Antibody variants against an actinomycete acyl-CoA synthetase

A glutamate flanked by basic and hydrophobic residues, on a helix near the end of the chain, was the most distinctive feature of this site. The target was an acyl-CoA synthetase from Actinomycetes, possibly just one domain of it, and the binder was an antibody Fv.

Target sequence: MASREVEDAVYTHPDVAEVAVIGTPDDKWIEAITAVVVLREDAAGVTPDGLIAHVKERIAPFKVPKQVVFVDELPRNQSGKLLKRELRATL

Starting heavy and light chains: VH: QVQLVQSGAEVKKPGASVKLSCKASGYKKHFPLIHWVRQAPGQSLEWLGWILLDIDKTQYSQKFQDRVTITRDTSARTSYMELSSLRSGDTAVYFCARNNLGDLFSVMEYWGKGTLVTVSS VL: DIQMTQSPDSLAVSLGERATINCKSSQSLYNDEDDLNSLAWYQQKPGQPPKVLIYWASDRASGVPDRFSASGSGTDFTLTISSLQAADVAVYYCHQRQSVHFTFGQGTKVEIK

This is the structural model for those sequences.
């Protein structure tokens, strides 16, 4: 699955605690790759562009996220399932 | 502590525009999605739109999309809402609200106190 | 846009009695990818901004008392206050975010009889 490959690349960054990769609507693109990232509590100085640059070194160019959004936690149900549609509805 | 601080009351004439502000503050927050919602006296809530302060992304109510513009100042962690071509029916309290810290979009958990805009001739 | 219709418009209930508020949407609020309904309930007391009570149709928000419960799926949703208290006098709104154009119900005013 393409989103898992991108998620794995993002996870190689030492300050990343959690990630979800989704497609989101975009004016220039029908769908853009977006990484929604929870940083570790002690992370400092991590920026969206810096994380994109990190991923760029590790996967094919067309798989590199167009956007990175930082959040405090990802939406999950009681069983721990990531709710990607809920995540997409506001991105 | 999470706070949404809104600008003060405004009195406007029909045909004018109003630009309201909403400043978000809170410790160690990476995500401010800000909603704008209004409520005319004795009426229901109306959602106007949202903005993601960290990226240039907005969504507008279909009813208001021709008159409302939601913008941001990322360095000030502030959202602005501008409503143009004001009419008496735009008299309302205008709220900003944000989602829960860890949930991008399920609920509007934190609300500002609202800004009264009065449109009268 | 998805229309949200609440019933009744107002409701008078004796202290300690059950209050029931209904919300109907013009389109299904169920999303099968996440297996949830994108429906929330808000409480608004006079002079205050709204406060969230319920999200995903049935989940209580943090700090909301057990007397508030909610159920429903698809197009029909219910908020129940099992034993009305004086603090529960307010206007209640359902709110959908299934579509990109979010909408509220018209509100239901709950009063003590």
């Amino acid at each position: 699955m393409a989103s898992r490959e991108v998620e794995d690349a993002v996870y190689t960054h030492p300050d990343v605690a959690e990630v979800a990769v989704i497609g989101t609507p975009d004016d220039k693109w029908i769908e853009a790759i977006t990484a929604v990232v929870v940083l570790r509590e002690d992370a400092a100085g991590v920026t969206p562009d810096g994380l994109i640059a990190h991923v760029k070194e590790r996967i094919a160019p067309f798989k590199v996220p167009k956007q990175v959004v930082f959040v405090d936690e990802l939406p999950r149900n009681q069983s721990g399932k990531l709710l990607k549609r809920e995540l997409r509805a506001t991105l | 502590q999470v706070q949404l601080v809104q600008s003060g009351a405004e009195v406007k004439k029909p045909g004018a525009s109003v630009k309201l502000s909403c400043k978000a503050s809170g410790y160690k927050k990476h995500f401010p999605l800000i909603h704008w919602v209004r409520q005319a006296p004795g009426q229901s809530l109306e959602w106007l739109g949202w903005i993601l302060l960290d990226i240039d992304k907005t969504q507008y109510s279909q009813k208001f999309q021709d008159r409302v513009t939601i913008t941001r100042d990322t360095s000030a962690r502030t959202s602005y809402m501008e409503l143009s071509s004001l009419r008496s029916g735009d008299t309302a309290v205008y709220f900003c609200a944000r989602n829960n810290l860890g949930d991008l979009f399920s609920v509007m958990e934190y609300w500002g106190k609202g800004t009264l805009v009065t449109v009268s001739s | 846009d998805i229309q949200m219709t609440q019933s009744p418009d107002s409701l008078a209930v004796s202290l300690g009695e059950r209050a029931t508020i209904n919300c109907k949407s013009s389109q299904s609020l169920y999303n099968d990818e996440d297996d949830l309904n994108s429906l929330a309930w808000y409480q608004q007391k006079p002079g205050q901004p709204p406060k969230v009570l319920i999200y995903w149709a049935s989940d209580r928000a943090s700090g909301v008392p057990d007397r508030f419960s909610a159920s429903g799926s698809g197009t029909d949703f219910t908020l129940t206050i099992s034993s009305l208290q004086a603090a529960d006098v307010a206007v209640y709104y359902c709110h959908q975010r299934q579509s990109v154009h979010f909408t509220f119900g018209q509100g239901t005013k709950v009063e003590i009889k």

Nothing was measured in the lab: the structures were predicted, and each effect was judged from the computed interface. Numbering is sequential along each chain. Antibody residues are marked heavy or light, and all others belong to the target.

That glutamate, E86, began in a salt bridge with light R97 and in hydrogen bonds with light S38 and light W56. Light CDR1 lay along L83 and R85, while the heavy chain covered the V69 to V71 strand, P75, L87 and T90. Each variant was compared with the parent sequence, meaning the best design up to that point.

Heavy H30M + heavy L104F made the modelled interaction much weaker. Heavy H30 in CDR1 had rested against F70, and heavy L104 in CDR3 against V71 and L91. The variant could not be placed reliably on the target. Losing the polar ring or crowding the leucine's space could have been responsible, but the swaps were not separated.

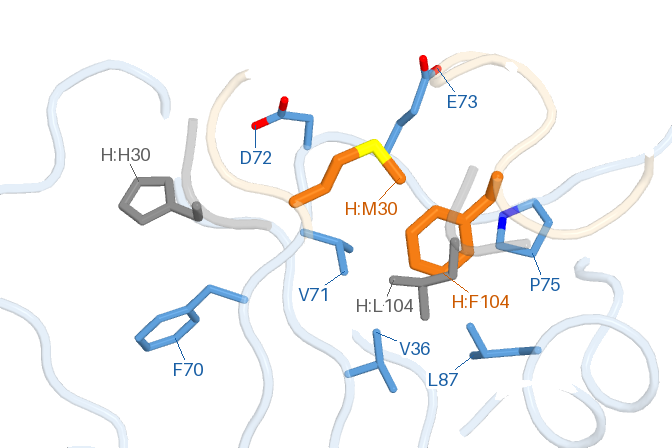
Heavy H30M + heavy L104F near F70, V71 and L87, with old side chains gray, new ones orange and target residues blue. Only one of the repeated predictions is pictured each time, with dashes for its possible hydrogen bonds; some don't hold up in repeat predictions, and the text doesn't count them.

With light E33D + light D34Y, both in CDR1, the predicted interaction weakened sharply and the binding position became uncertain. Light E33 had formed a salt bridge with R88, which a shorter aspartate might struggle to reach. Light D34 had hydrogen-bonded to the backbone of K84, R85 and E86.

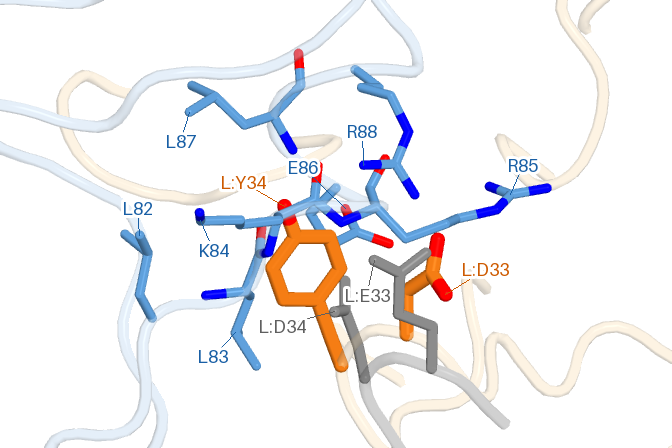
Light E33D + light D34Y laid onto the earlier design's pose, beside L83 through R88.

Heavy D103E + light L36G also left the modelled interaction far weaker, with no dependable pose. Heavy D103 in CDR3 had only grazed E73, whereas light L36 in CDR1 had lain against L83 and E86. Glycine removed that hydrophobic side chain, and glutamate may have carried a negative charge closer to E73. Either could have hurt.

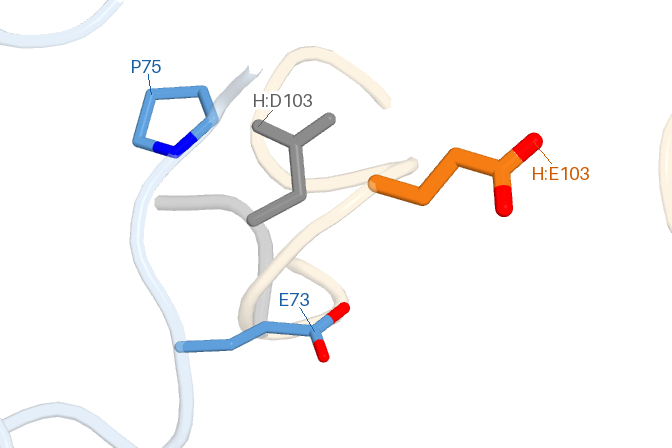
Heavy D103E laid onto the earlier design's pose, near E73 and P75.

Light D34Y alone weakened the modelled interaction greatly, again without a settled pose. The light E33 swap was therefore not needed for a loss of this size. A small carboxylate suits the exposed backbone amides at the start of a helix, here K84 to E86, and a bulky ring was probably harder to fit there.

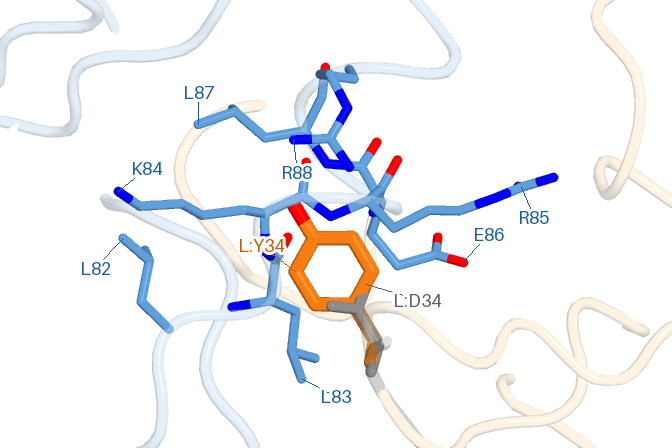
Light D34Y laid onto the earlier design's pose, next to K84, R85 and E86.

Heavy D103Q + light S38Y strengthened the modelled interaction and became the parent sequence. In CDR1, light S38 had hydrogen-bonded to E86, and the tyrosine instead lay against R85, whose long side chain offers a good surface for a ring. Heavy Q103 made no consistent contact, but it removed a negative charge near E73. Both changes were plausible contributors. The gain came even though light E33 lost its bond to K81 and light D34 lost contacts with L83 and K84.

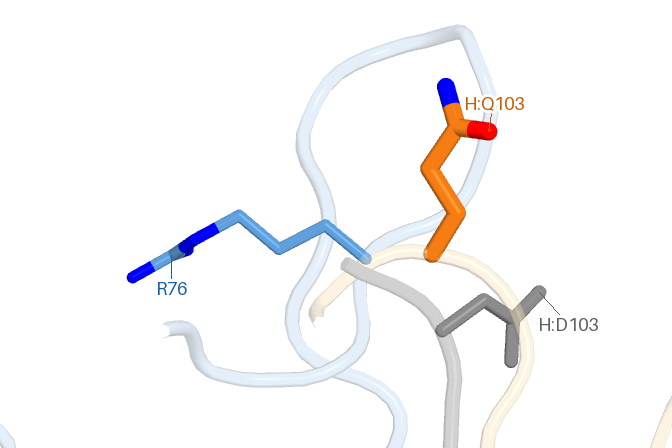
Heavy D103Q near R76, with the old binder laid onto the new pose.

Heavy S106G + light D59T gave a stronger modelled interaction and was carried forward too. Heavy S106 in CDR3 had brushed E86 and T90, and the glycine brushed only E86. In light CDR2, the threonine touched Q78 less than the aspartate had. Light Y38 gained packing against E86, while heavy K29 lost a backbone hydrogen bond to D72. Glycine may have let its loop settle more easily, though these contacts did not clearly explain the gain.

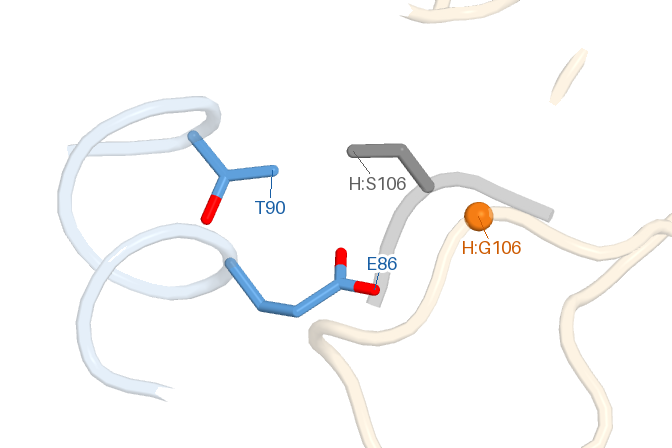
Heavy S106G beside E86 and T90.

The modelled interaction weakened with heavy H30Y + light D34Y. Heavy Y30 kept the histidine's packing on F70, V71 and D72 and added a backbone hydrogen bond to D72. Light D34 had only a faint hold on L83 and R85 in this parent, while the tyrosine lay against K81, L83 and R85 and bonded to the backbone of K84 and R85. Light N31 lost its contact with R85, but overall the richer contacts gave little warning of the decline.

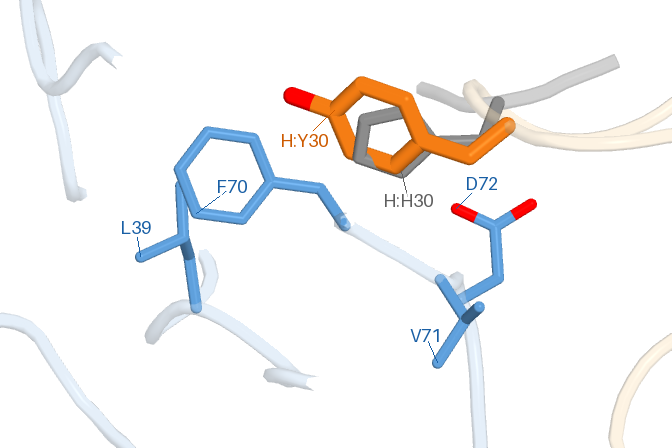
Heavy H30Y alongside F70, V71 and D72.

Light D34Y by itself, now on the updated parent sequence, made the predicted interaction far weaker and left no trustworthy pose. Since the aspartate hardly touched L83 and R85 here, lost hydrogen bonds could not be the whole explanation, and bulk or an altered loop shape seemed likelier. The milder loss in the preceding variant suggested that heavy H30Y had partly offset this swap.

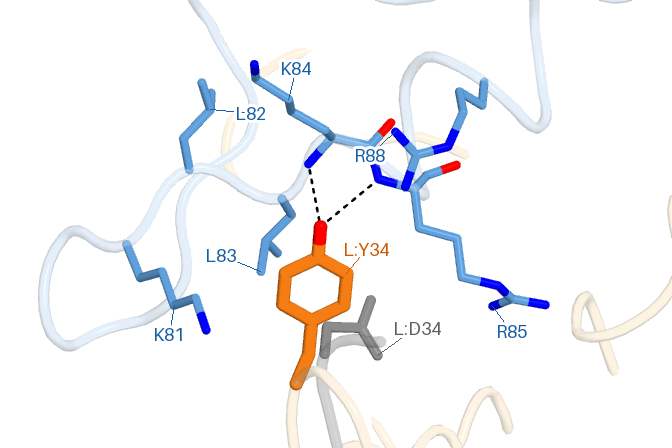
Light D34Y near K81, L83, K84 and R85.

Heavy L101G + light E33D produced a weaker modelled interaction. Heavy L101 in CDR3 had skimmed E73 and P75, and the glycine made similarly faint contact with V71 to E73. Heavy Q103 gained packing on E73. The clearest loss was the salt bridge from light E33 to R88, as the aspartate merely grazed K81. Reach probably mattered there, although the glycine could also have loosened its loop.

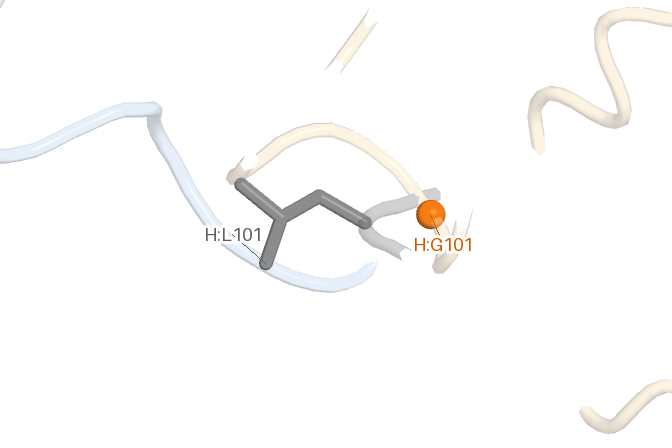
Heavy L101G with the old binder laid onto the new pose, and no target residue close enough to be drawn.

For heavy F31Y + light D34Y, the modelled interaction was much weaker and the Fv found no convincing position. Heavy F31 in CDR1 had made no regular target contact, and light D34 only light ones with L83 and R85. The result resembled light D34Y alone, so it revealed little about the added heavy-chain hydroxyl.

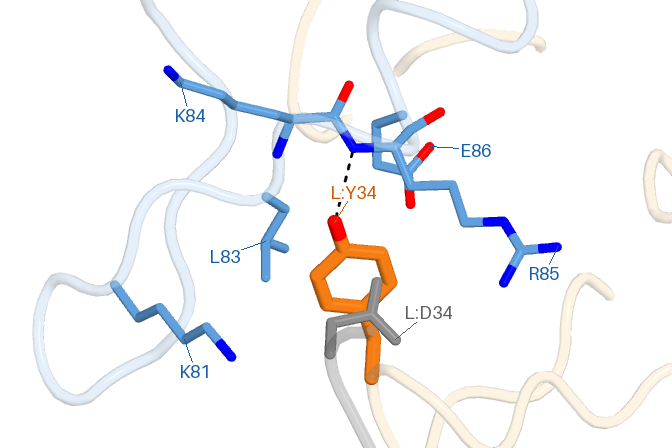
Light D34Y beside K81 and L83 through E86.

Light L36Y weakened the modelled interaction. The tyrosine kept the leucine's contact with L83 and also reached N77, but light W56 lost its own packing on N77. The larger ring may have displaced a useful neighbor.

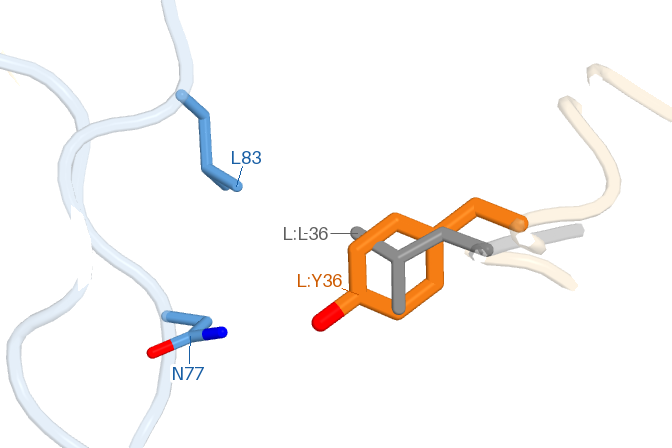
Light L36Y next to N77 and L83.

Heavy D54E + light Y55A likewise made the modelled interaction weaker. Heavy position 54 in CDR2 only grazed F70 with either acid, and light position 55 in the framework had no lasting target contact before or after. Light W56 again came away from N77. Removing the adjacent tyrosine may have left that tryptophan less supported, but the pairing kept the cause open.

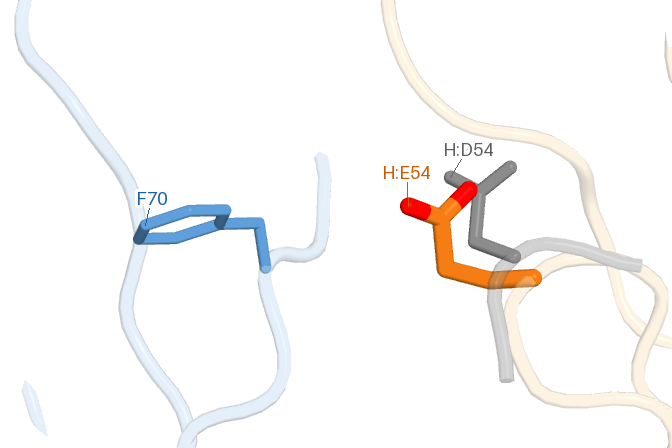
Heavy D54E near F70.

After heavy K29R + light E33A, the predicted interaction was weaker. Heavy K29 in CDR1 had hydrogen-bonded to the backbone of A43, whereas the arginine only brushed D72. The alanine gave up the salt bridge to R88 and made no steady replacement contact. Each swap removed a polar link, so both may have contributed.

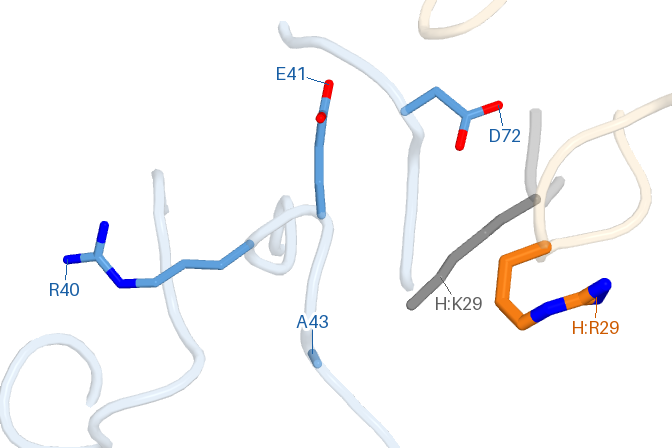
Heavy K29R among R40, E41, A43 and D72.

Heavy Q103D + light Y38S, which restored two starting residues, weakened the modelled interaction by a wide margin. Heavy Q103 had packed against V71 in this parent, and the aspartate sat near the like charge of E73. Light S38 recovered its hydrogen bond to E86 but lost the ring's packing on R85 and E86. Light E33 and light D34 regained bonds along the target, while light W56 left N77. The reversal confirmed the pair's value in the model without showing which swap mattered more.

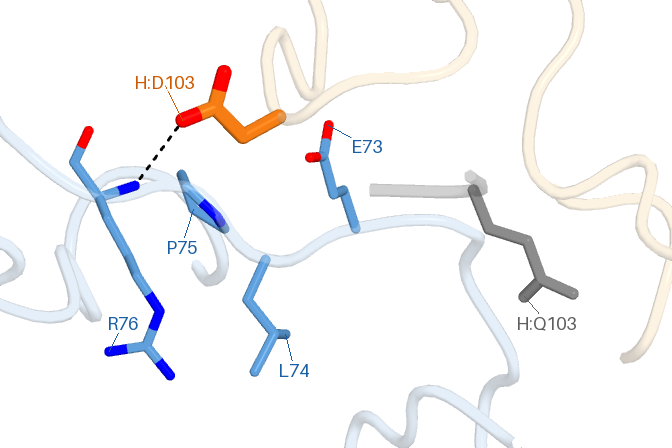
Heavy Q103D near E73, P75 and R76, with the old binder laid onto the new pose.

Heavy L33K made the modelled interaction stronger and joined the parent sequence. The leucine in CDR1 had packed against T90, and the lysine kept that contact while adding a hydrogen bond. A long aliphatic stem with a polar tip appeared to suit threonine, which offers both a methyl and a hydroxyl. The gain survived lost packing between heavy K57 and L91 and between light Y38 and E86.

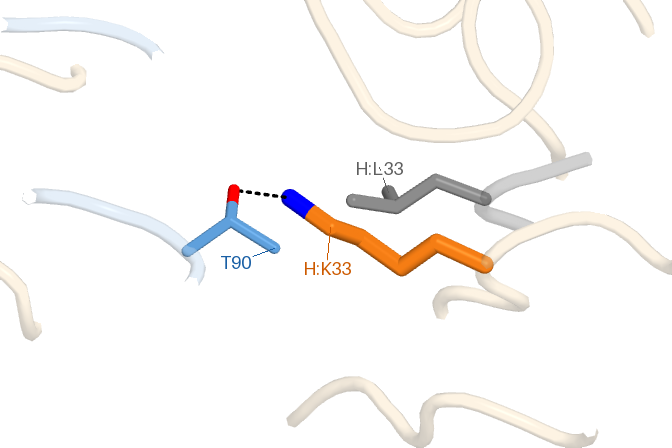
Heavy L33K beside T90.

Light L36F left the modelled interaction far weaker. Like leucine, the phenylalanine lay against L83, and packing returned for heavy K57 on L91, light D34 on R85 and light Y38 on E86. However, T90 lost its hydrogen bonds with heavy K33 and heavy K57 and its packing with heavy W50. The ring may have shifted the whole Fv, at a cost to the heavy chain's hold.

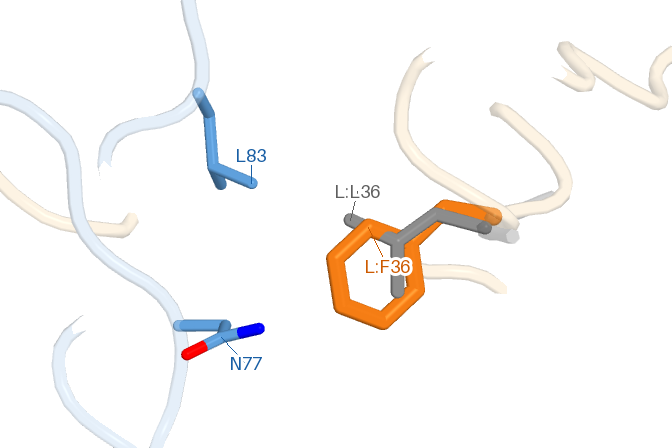
Light L36F near N77 and L83.

The best design overall carried heavy L33K + heavy D103Q + heavy S106G + light S38Y + light D59T. Its modelled interaction was far stronger than that of the start, although the predicted interface was only moderately confident.

Final heavy and light chains: VH: QVQLVQSGAEVKKPGASVKLSCKASGYKKHFPKIHWVRQAPGQSLEWLGWILLDIDKTQYSQKFQDRVTITRDTSARTSYMELSSLRSGDTAVYFCARNNLGQLFGVMEYWGKGTLVTVSS VL: DIQMTQSPDSLAVSLGERATINCKSSQSLYNDEDDLNYLAWYQQKPGQPPKVLIYWASTRASGVPDRFSASGSGTDFTLTISSLQAADVAVYYCHQRQSVHFTFGQGTKVEIK

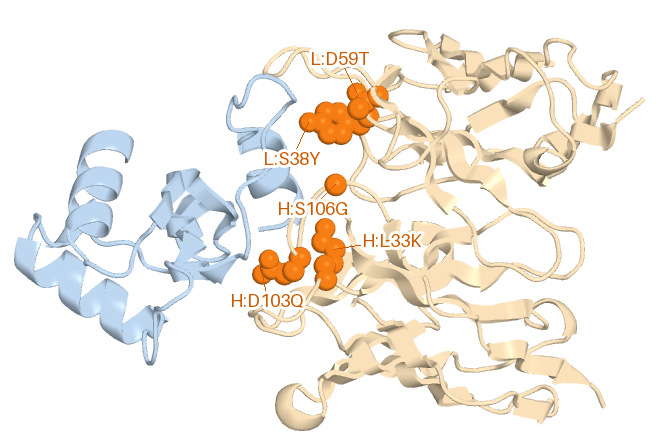
The whole final complex, with the target pale blue, the binder pale orange and side chains that differ from the start as orange spheres.

The predictions favored a binder that held both the target's helix and the neighboring strand. On the helix, the best design met E86 with the positive charge of light R97 and the backbone of heavy G106. R85 took an aromatic ring at light 38 and hydrogen bonds from light Q98, and R88 took a full-length glutamate at light 33. T90 preferred lysine to leucine at heavy 33, with heavy W50 and heavy L52 packed alongside and heavy K57 bonded to its backbone. Around the strand, heavy I55, heavy L104 and heavy F105 covered V69, V71, P75 and L87, while heavy H30 and a neutral heavy Q103 supplied hydrogen bonds at the acidic edge near D72.

The predictions argued most directly against tyrosine at light 34 and aromatic rings at light 36, where aspartate and leucine fared better beside L83. On evidence from paired swaps only, they also disfavored an acid at heavy 103, shorter side chains at light 33, and stripping light 36 to glycine.